Engineer: The target is an HPr domain-containing protein from Eubacteriales, with this sequence: MAGEILAANEVSVEFTNVNEIQEFVQMIKEFKGDLDMKQGRMTVDAKSILGICSLNMQDKMELQVHSGEFEKLIDKIRKFIR

The starting nanobody, numbered sequentially rather than by an antibody scheme, is: DVQLVESGGGLVQPGGSLRLSCAASGFTSGIKTMGWFRQAPGKEREFIGAIRLNSGKIFYAVSVKGRFTISRDNSKNTLYLQMNSLRPEDTAVYYCAADVRPSPSGNRPTRYWGQGTLVTVSS

This is the structural model for those sequences.
């Protein structure tokens, strides 16, 4: 279970196809906190499907939760935490 | 300077086809990803599909998979959307978008949008 929770505000996520990205974005769109998705030196808006599509889906991504209720978000998106 | 210009929208009957174009100009930094979105009146902008330019990998929303095809002409720096088997629910303003590679000192892509082109599918 490497990379599930990386830090107090950061978790590792993975997607196998764009349908999972669409589902993820739909799940988080009402979340009030600031969310970024990182891969390497790239950072994109985690609520932007075009942004996430610019990253390499073959590798894991790092969801950064800058504000808002971290635990509630993690429970909601657990299926993508791999 | 930086510009995305959509064209090819119009009125078409159900079951018909249209091909949209998005001409990109003025991009000094490399484009990473281009895509198509649409927005029907009173609705949120909906993702249609995208292409990653370094790999050529293309992604489609479930709602249009099998009916719409994304392609690109590198020599003209143009993105296309071929729309087949059109339905009244495909009526929307169609937008092109591009995410541009960040500057050497930055780590965030910049998003650019076109002005949109109207597609009306009337039964």
């Amino acid at each position: 279970m490497a990379g599930e929770i990386l830090a107090a505000n950061e978790v590792s996520v993975e997607f196998t196809n764009v349908n999972e990205i669409q589902e993820f974005v739909q799940m988080i769109k009402e979340f009030k906190g600031d969310l970024d998705m990182k891969q390497g030196r790239m950072t994109v808006d985690a609520k932007s499907i075009l942004g996430i599509c610019s990253l390499n889906m073959q590798d894991k991504m790092e969801l950064q939760v800058h504000s808002g209720e971290f635990e509630k978000l993690i429970d909601k998106i657990r299926k993508f935490i791999r | 300077d930086v510009q995305l210009v959509e064209s090819g929208g119009g009125l078409v009957q159900p079951g018909g086809s249209l091909r949209l174009s998005c001409a990109a100009s003025g991009f000094t930094s490399g484009i990473k990803t281009m895509g198509w979105f649409r927005q029907a009146p009173g609705k949120e902008r909906e993702f249609i599909g995208a292409i990653r330019l370094n790999s050529g990998k293309i992604f489609y929303a479930v709602s249009v998979k099998g009916r719409f095809t994304i392609s690109r002409d590198n020599s003209k720096n143009t993105l296309y959307l071929q729309m087949n088997s059109l339905r009244p629910e495909d009526t929307a303003v169609y937008y092109c978008a591009a995410d541009v590679r960040p500057s050497p000192s930055g780590n965030r892509p910049t998003r650019y949008w076109g002005q949109g082109t109207l597609v009306t599918v009337s039964s």

Analyst: All structures and binding effects here are computed, and none has been measured.

Engineer: What does p.Phe59Arg + p.Pro109Arg do in the first round?

Analyst: The variant is predicted to bind more weakly. The binder's Phe59, in CDR2, originally rests against target Val18, Cys53 and Met57, while its CDR3 Pro109 meets target Val44. With both arginines, the binder cannot be placed reliably. Charge probably suits these nonpolar surfaces poorly, though neither edit is isolated. The starting sequence remains the working design.

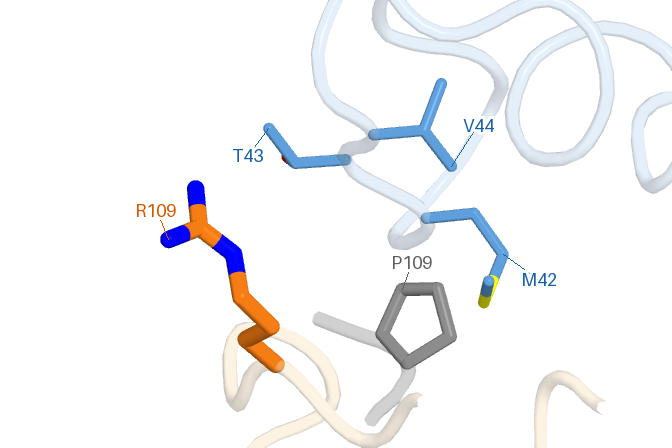
The p.Pro109Arg variant is overlaid on the earlier pose, with the old side chain gray, the new one orange and target Met42, Thr43 and Val44 blue. Each close-up shows one of several predicted models, with close polar atoms joined by dashes; only those that persist from model to model count as bonds in the text.

Engineer: What about p.Ala50Phe + p.Arg108Phe?

Analyst: That pair is predicted to be deleterious and is dropped. The binder's CDR2 Ala50 grazes target Leu50, and its CDR3 Arg108 forms a salt bridge with target Asp36 while leaning on Thr43. The variant's placement is uncertain. Crowding at position 50, loss of the charge pair, or both could be responsible.

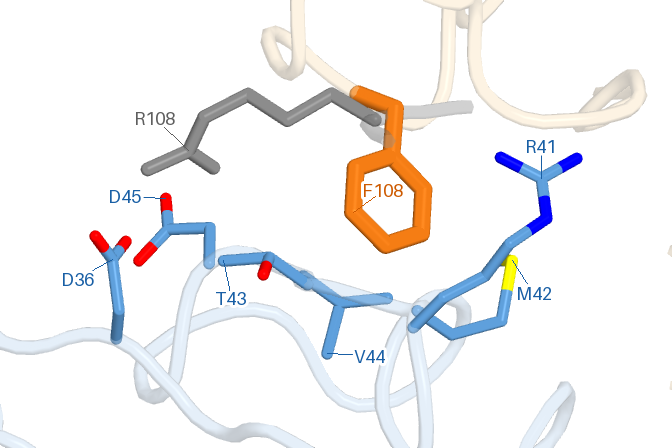
The p.Arg108Phe edit is laid onto the earlier pose beside target Asp36 and Arg41 through Asp45.

Engineer: How does p.Arg111Glu fare?

Analyst: It is predicted to bind far more tightly, and it becomes the working design. This CDR3 position hydrogen-bonds to target Ser48 both before and after, and the binder's Val62 gains a backbone hydrogen bond to target Asn19. The contacts alone hardly explain so large a gain. Target Ser48 lies just before a helix, and the partial positive charge at a helix's start may favor glutamate over arginine.

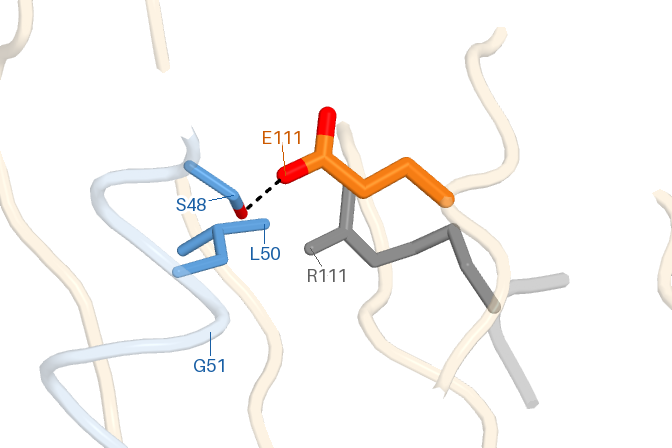
The p.Arg111Glu edit appears with target Ser48, Leu50 and Gly51.

Engineer: And p.Ala50Tyr + p.Asp99Ser?

Analyst: The predicted effect is strongly negative, so neither is kept. The binder's Ala50 and its CDR3 Asp99 both border target Leu50, the alanine only lightly. No dependable binding arrangement emerges afterward. An aromatic ring at position 50 may again be too bulky, but losing the aspartate could matter as much.

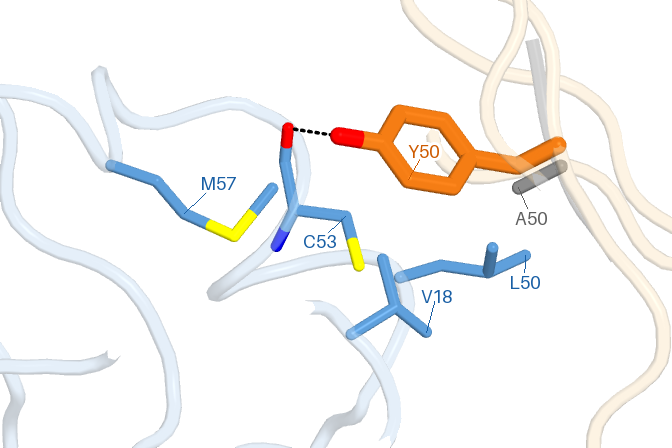
The p.Ala50Tyr edit is shown with target Val18, Leu50, Cys53 and Met57.

Engineer: What comes of p.Phe59Tyr + p.Arg108Ala?

Analyst: It is inferior by the score, and the working design stands. The binder's Tyr59 retains the phenylalanine's three partners, but Ala108 gives up the salt bridge to target Asp36 and a contact with Asp45. The binder shifts, and its Pro109 leaves target Val44. That casts suspicion on the arginine's removal, although this round cannot separate the edits.

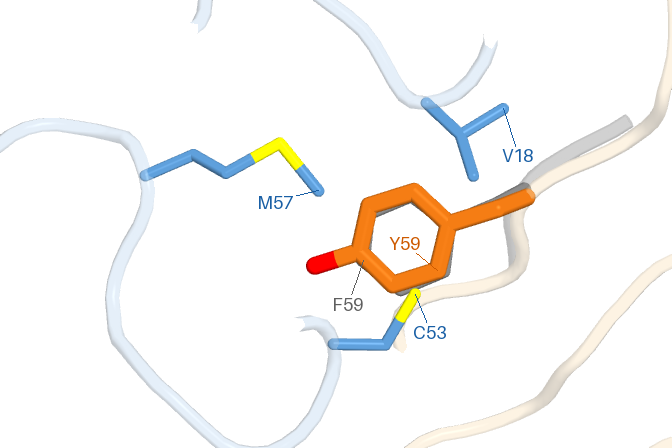
The p.Phe59Tyr edit is drawn beside target Val18, Cys53 and Met57.

Engineer: What does p.Thr33Val do?

Analyst: The modelled interface improves, and the edit is carried forward. In the binder's CDR1, Thr33 contacts only target Leu50, whereas Val33 also reaches target Cys53 and Ser54. Exchanging a hydroxyl for a methyl at nearly the same size plausibly suits this largely nonpolar helix face.

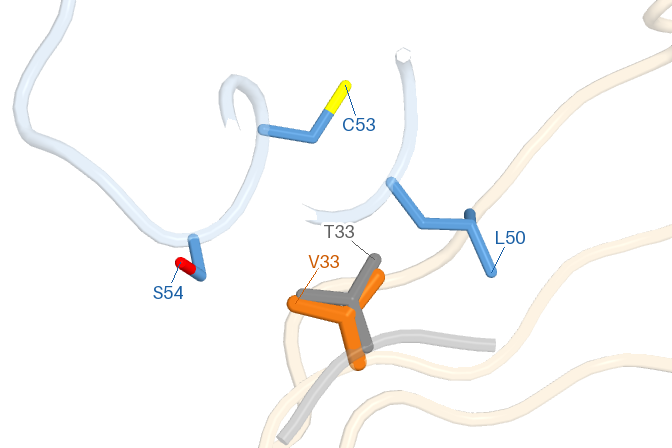
Target Leu50, Cys53 and Ser54 are shown around p.Thr33Val.

Engineer: How about p.Ala97Tyr?

Analyst: That variant is predicted to bind much more weakly and is set aside. The binder's Ala97, in CDR3, just brushes target Leu50, and with tyrosine there the complex has no trustworthy geometry. The ring probably takes up room that the target's leucine needs.

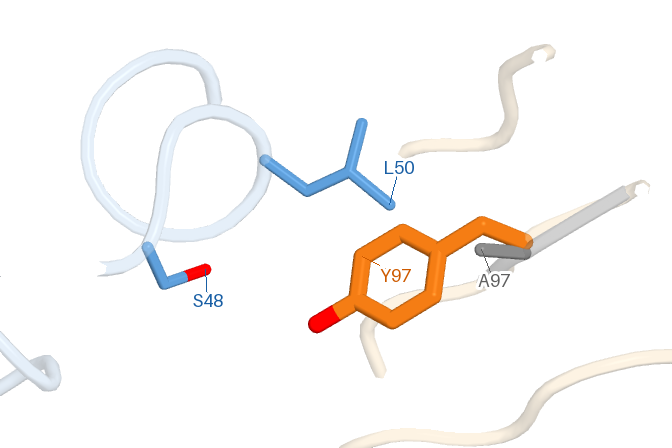
The p.Ala97Tyr variant is superimposed on the earlier pose near target Ser48 and Leu50.

Engineer: What happens with p.Lys32Leu?

Analyst: It is predicted to be beneficial and joins the working design. The binder's CDR1 Lys32 has no consistent partner, while leucine settles against target Ser54. Target Met42 now meets the binder's Pro102 and Pro109 instead of its Arg101. Binder Val33 loses target Cys53, and binder Val62 stops resting on target Asn19. The gain could reflect either the new packing or the removal of a positive charge.

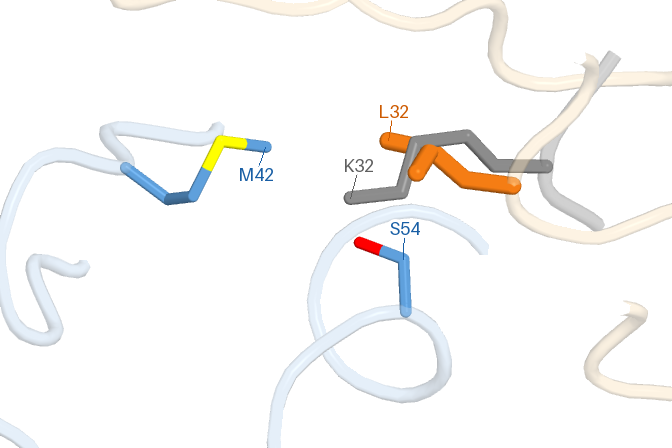
The p.Lys32Leu edit appears with target Met42 and Ser54.

Engineer: And p.Val33Lys + p.Arg52Tyr?

Analyst: The modelled interface deteriorates sharply, so both are discarded. Beforehand, the binder's Val33 lies against target Leu50 and Ser54, and its CDR2 Arg52 hydrogen-bonds to the target backbone at Cys53 and Leu55. The variant sits differently: its Lys33 hydrogen-bonds to target Ser48 and touches Leu50 and Gly51, while its Tyr52 contacts and hydrogen-bonds to target Ser54. These contacts apparently cannot replace the old ones, but neither edit can be blamed alone.

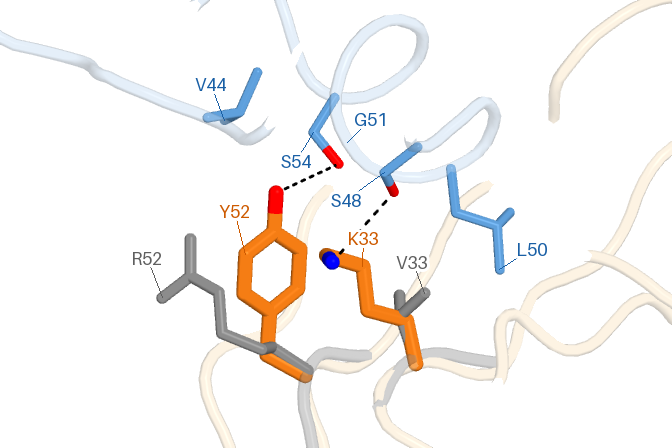
For p.Val33Lys + p.Arg52Tyr, the old binder is laid onto the new pose with target Val44, Ser48, Leu50, Gly51 and Ser54.

Engineer: What is the result of p.Ser105Gly + p.Arg108Ser?

Analyst: The predicted effect is negative, and the pair is not kept. In the binder's CDR3, Gly105 loses the serine's faint contact with target Arg41. Binder Ser108 hydrogen-bonds to the backbone of target Thr43, which seems a poor exchange for the arginine's packing there and its salt bridge to target Asp36.

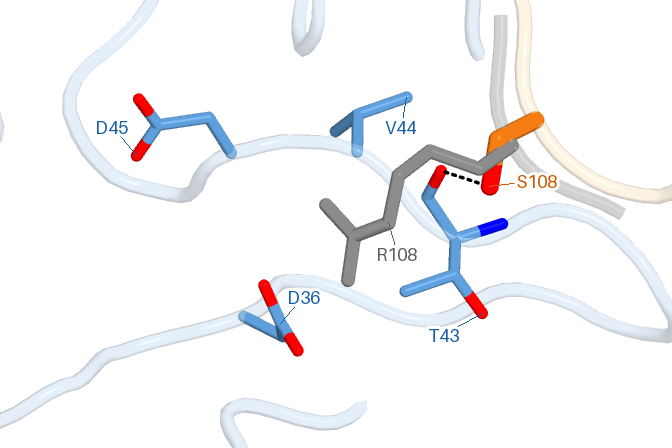
The p.Arg108Ser edit is shown with target Asp36, Thr43, Val44 and Asp45.

Engineer: What about p.Arg108Thr by itself?

Analyst: It is predicted to bind more weakly, so arginine stays. Threonine holds neither target Asp36 nor Thr43. The binder's Asn107 also loses its backbone pairing with target Thr43, and its Pro102 and Pro109 leave target Met42. This single edit suggests that the long, charged arginine anchors the surrounding loop.

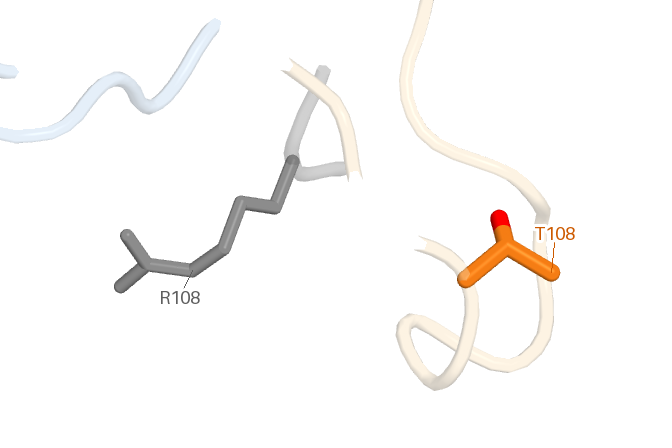
The p.Arg108Thr site is shown with the old binder overlaid on the new pose.

Engineer: And p.Ser105Gly alone?

Analyst: It is predicted to be neutral, leaving the working design unchanged. The glancing contact with target Arg41 disappears at no evident cost, which points to p.Arg108Ser as the damaging edit in the earlier pair.

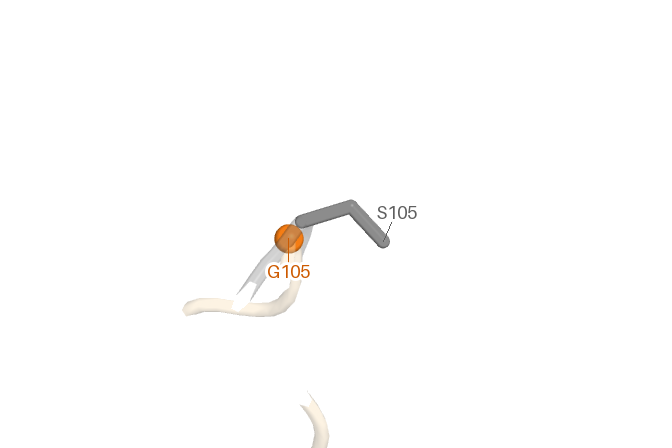
This close-up shows p.Ser105Gly in the binder.

Engineer: How does p.Leu32Ser compare?

Analyst: It is about level by the score, and leucine stays. Serine only skims target Ser54. The binder's Pro102 and Pro109 lose target Met42, while its Asn107 gains contact with target Arg41. Since a small polar residue does about as well as leucine, the earlier gain probably owes more to removing lysine than to hydrophobic packing.

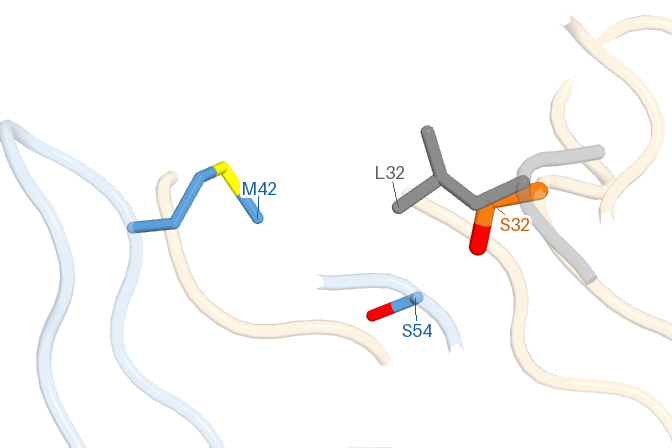
Target Met42 and Ser54 are drawn with p.Leu32Ser.

Engineer: What does p.Ser55Asp + p.Gly106Ala do?

Analyst: The pair is superior by the score, and both enter the working design. The binder's CDR2 position 55 has no lasting target contact with either residue. Its CDR3 Ala106 lightly touches target Arg41 and Met42, where glycine grazes only Arg41. Binder Arg52 gains packing against target Ser54, as does binder Asn107 against target Arg41, while binder Leu32 and Pro102 lose target Ser54 and Met42, respectively. Alanine might stiffen the loop, or aspartate improve the charge balance, but the contacts do not settle it.

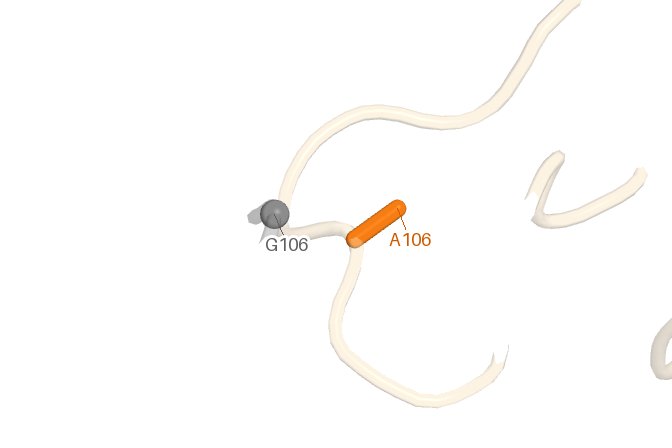
This close-up shows the binder's p.Gly106Ala edit.

Engineer: What does p.Phe59Tyr do on its own?

Analyst: Predicted binding is essentially unchanged, so phenylalanine stays. Either ring covers target Val18, Cys53 and Met57, and the hydroxyl seems tolerated. Although the working design has changed since, this supports attributing the earlier paired loss to p.Arg108Ala.

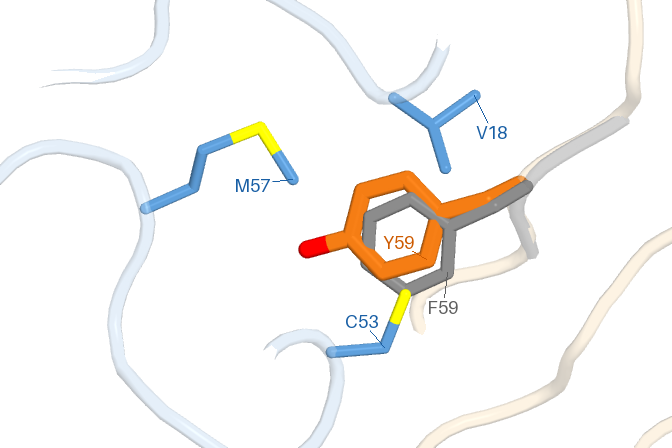
The p.Phe59Tyr edit appears among target Val18, Cys53 and Met57.

Engineer: How about p.Asn107Asp?

Analyst: The predicted effect is neutral, and the edit is not adopted. This CDR3 residue trades a hydrogen bond to target Arg41 for a salt bridge, keeping its packing there and its backbone pairing with target Thr43. The cost of stripping water from the charges may cancel their attraction.

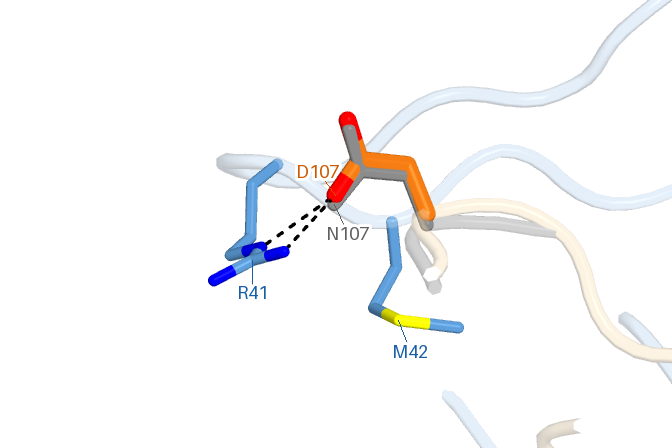
The p.Asn107Asp edit is drawn with target Arg41 and Met42.

Engineer: And p.Glu111Asp?

Analyst: It is predicted to bind about equally well, so glutamate remains. The hydrogen bond to target Ser48 persists. Binder Val33 gains target Cys53 and binder Arg108 gains target Val44 and Asp45, while binder Asn107 loses its packing against target Arg41 and its backbone bond to Thr43. Both acids serve, suggesting that charge matters more than length here.

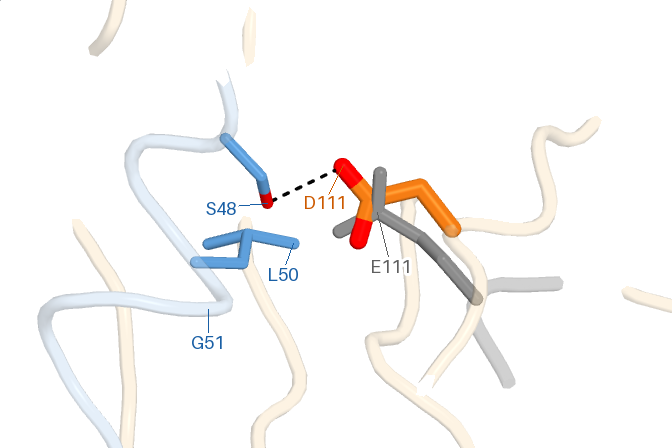
The p.Glu111Asp edit is shown beside target Ser48, Leu50 and Gly51.

Engineer: Which design is best overall?

Analyst: The one carrying p.Lys32Leu + p.Thr33Val + p.Ser55Asp + p.Gly106Ala + p.Arg111Glu. It is predicted to bind far more tightly than the start, with a confidently modelled interface. Its sequence is: DVQLVESGGGLVQPGGSLRLSCAASGFTSGILVMGWFRQAPGKEREFIGAIRLNDGKIFYAVSVKGRFTISRDNSKNTLYLQMNSLRPEDTAVYYCAADVRPSPSANRPTEYWGQGTLVTVSS

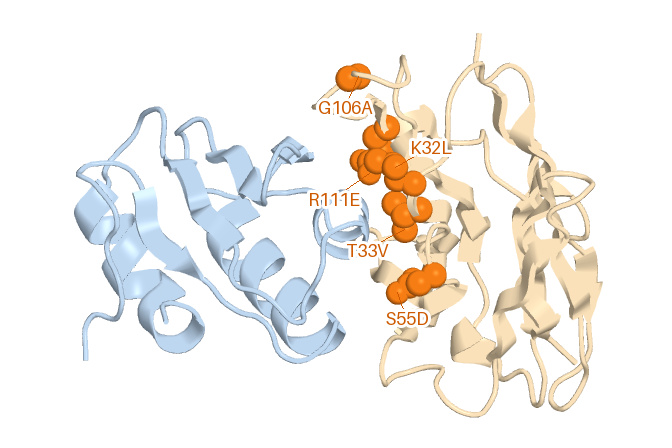
The final complex has the target in pale blue, the binder in pale orange and the side chains differing from the start as orange spheres.

Engineer: What does this target want from a binder?

Analyst: The predictions favor a close fit around target Leu50, supplied by the binder's Val33, Phe37 and Asp99, with a compact nonpolar residue at 33. Aromatic side chains cover the patch around target Val18: the binder's framework Phe47, and either phenylalanine or tyrosine at 59.

For polar contacts, they favor an acid at binder position 111 facing target Ser48, and arginine at 108 facing target Asp36. The model also has binder Arg52 and Asn107 bonding to the target backbone, and binder Glu44 pairing with target Lys29. Binder positions 105 and 107 tolerate the modest edits tried, 32 does better with leucine or serine than lysine, and Asp55 and Ala106 are supported only as a pair.

The predictions argue against arginine at binder position 111, shortening Arg108, or placing a large ring at 97. On the less certain evidence of paired edits, they also disfavor aromatics at 50 and positive charges at 33, 59 and 109.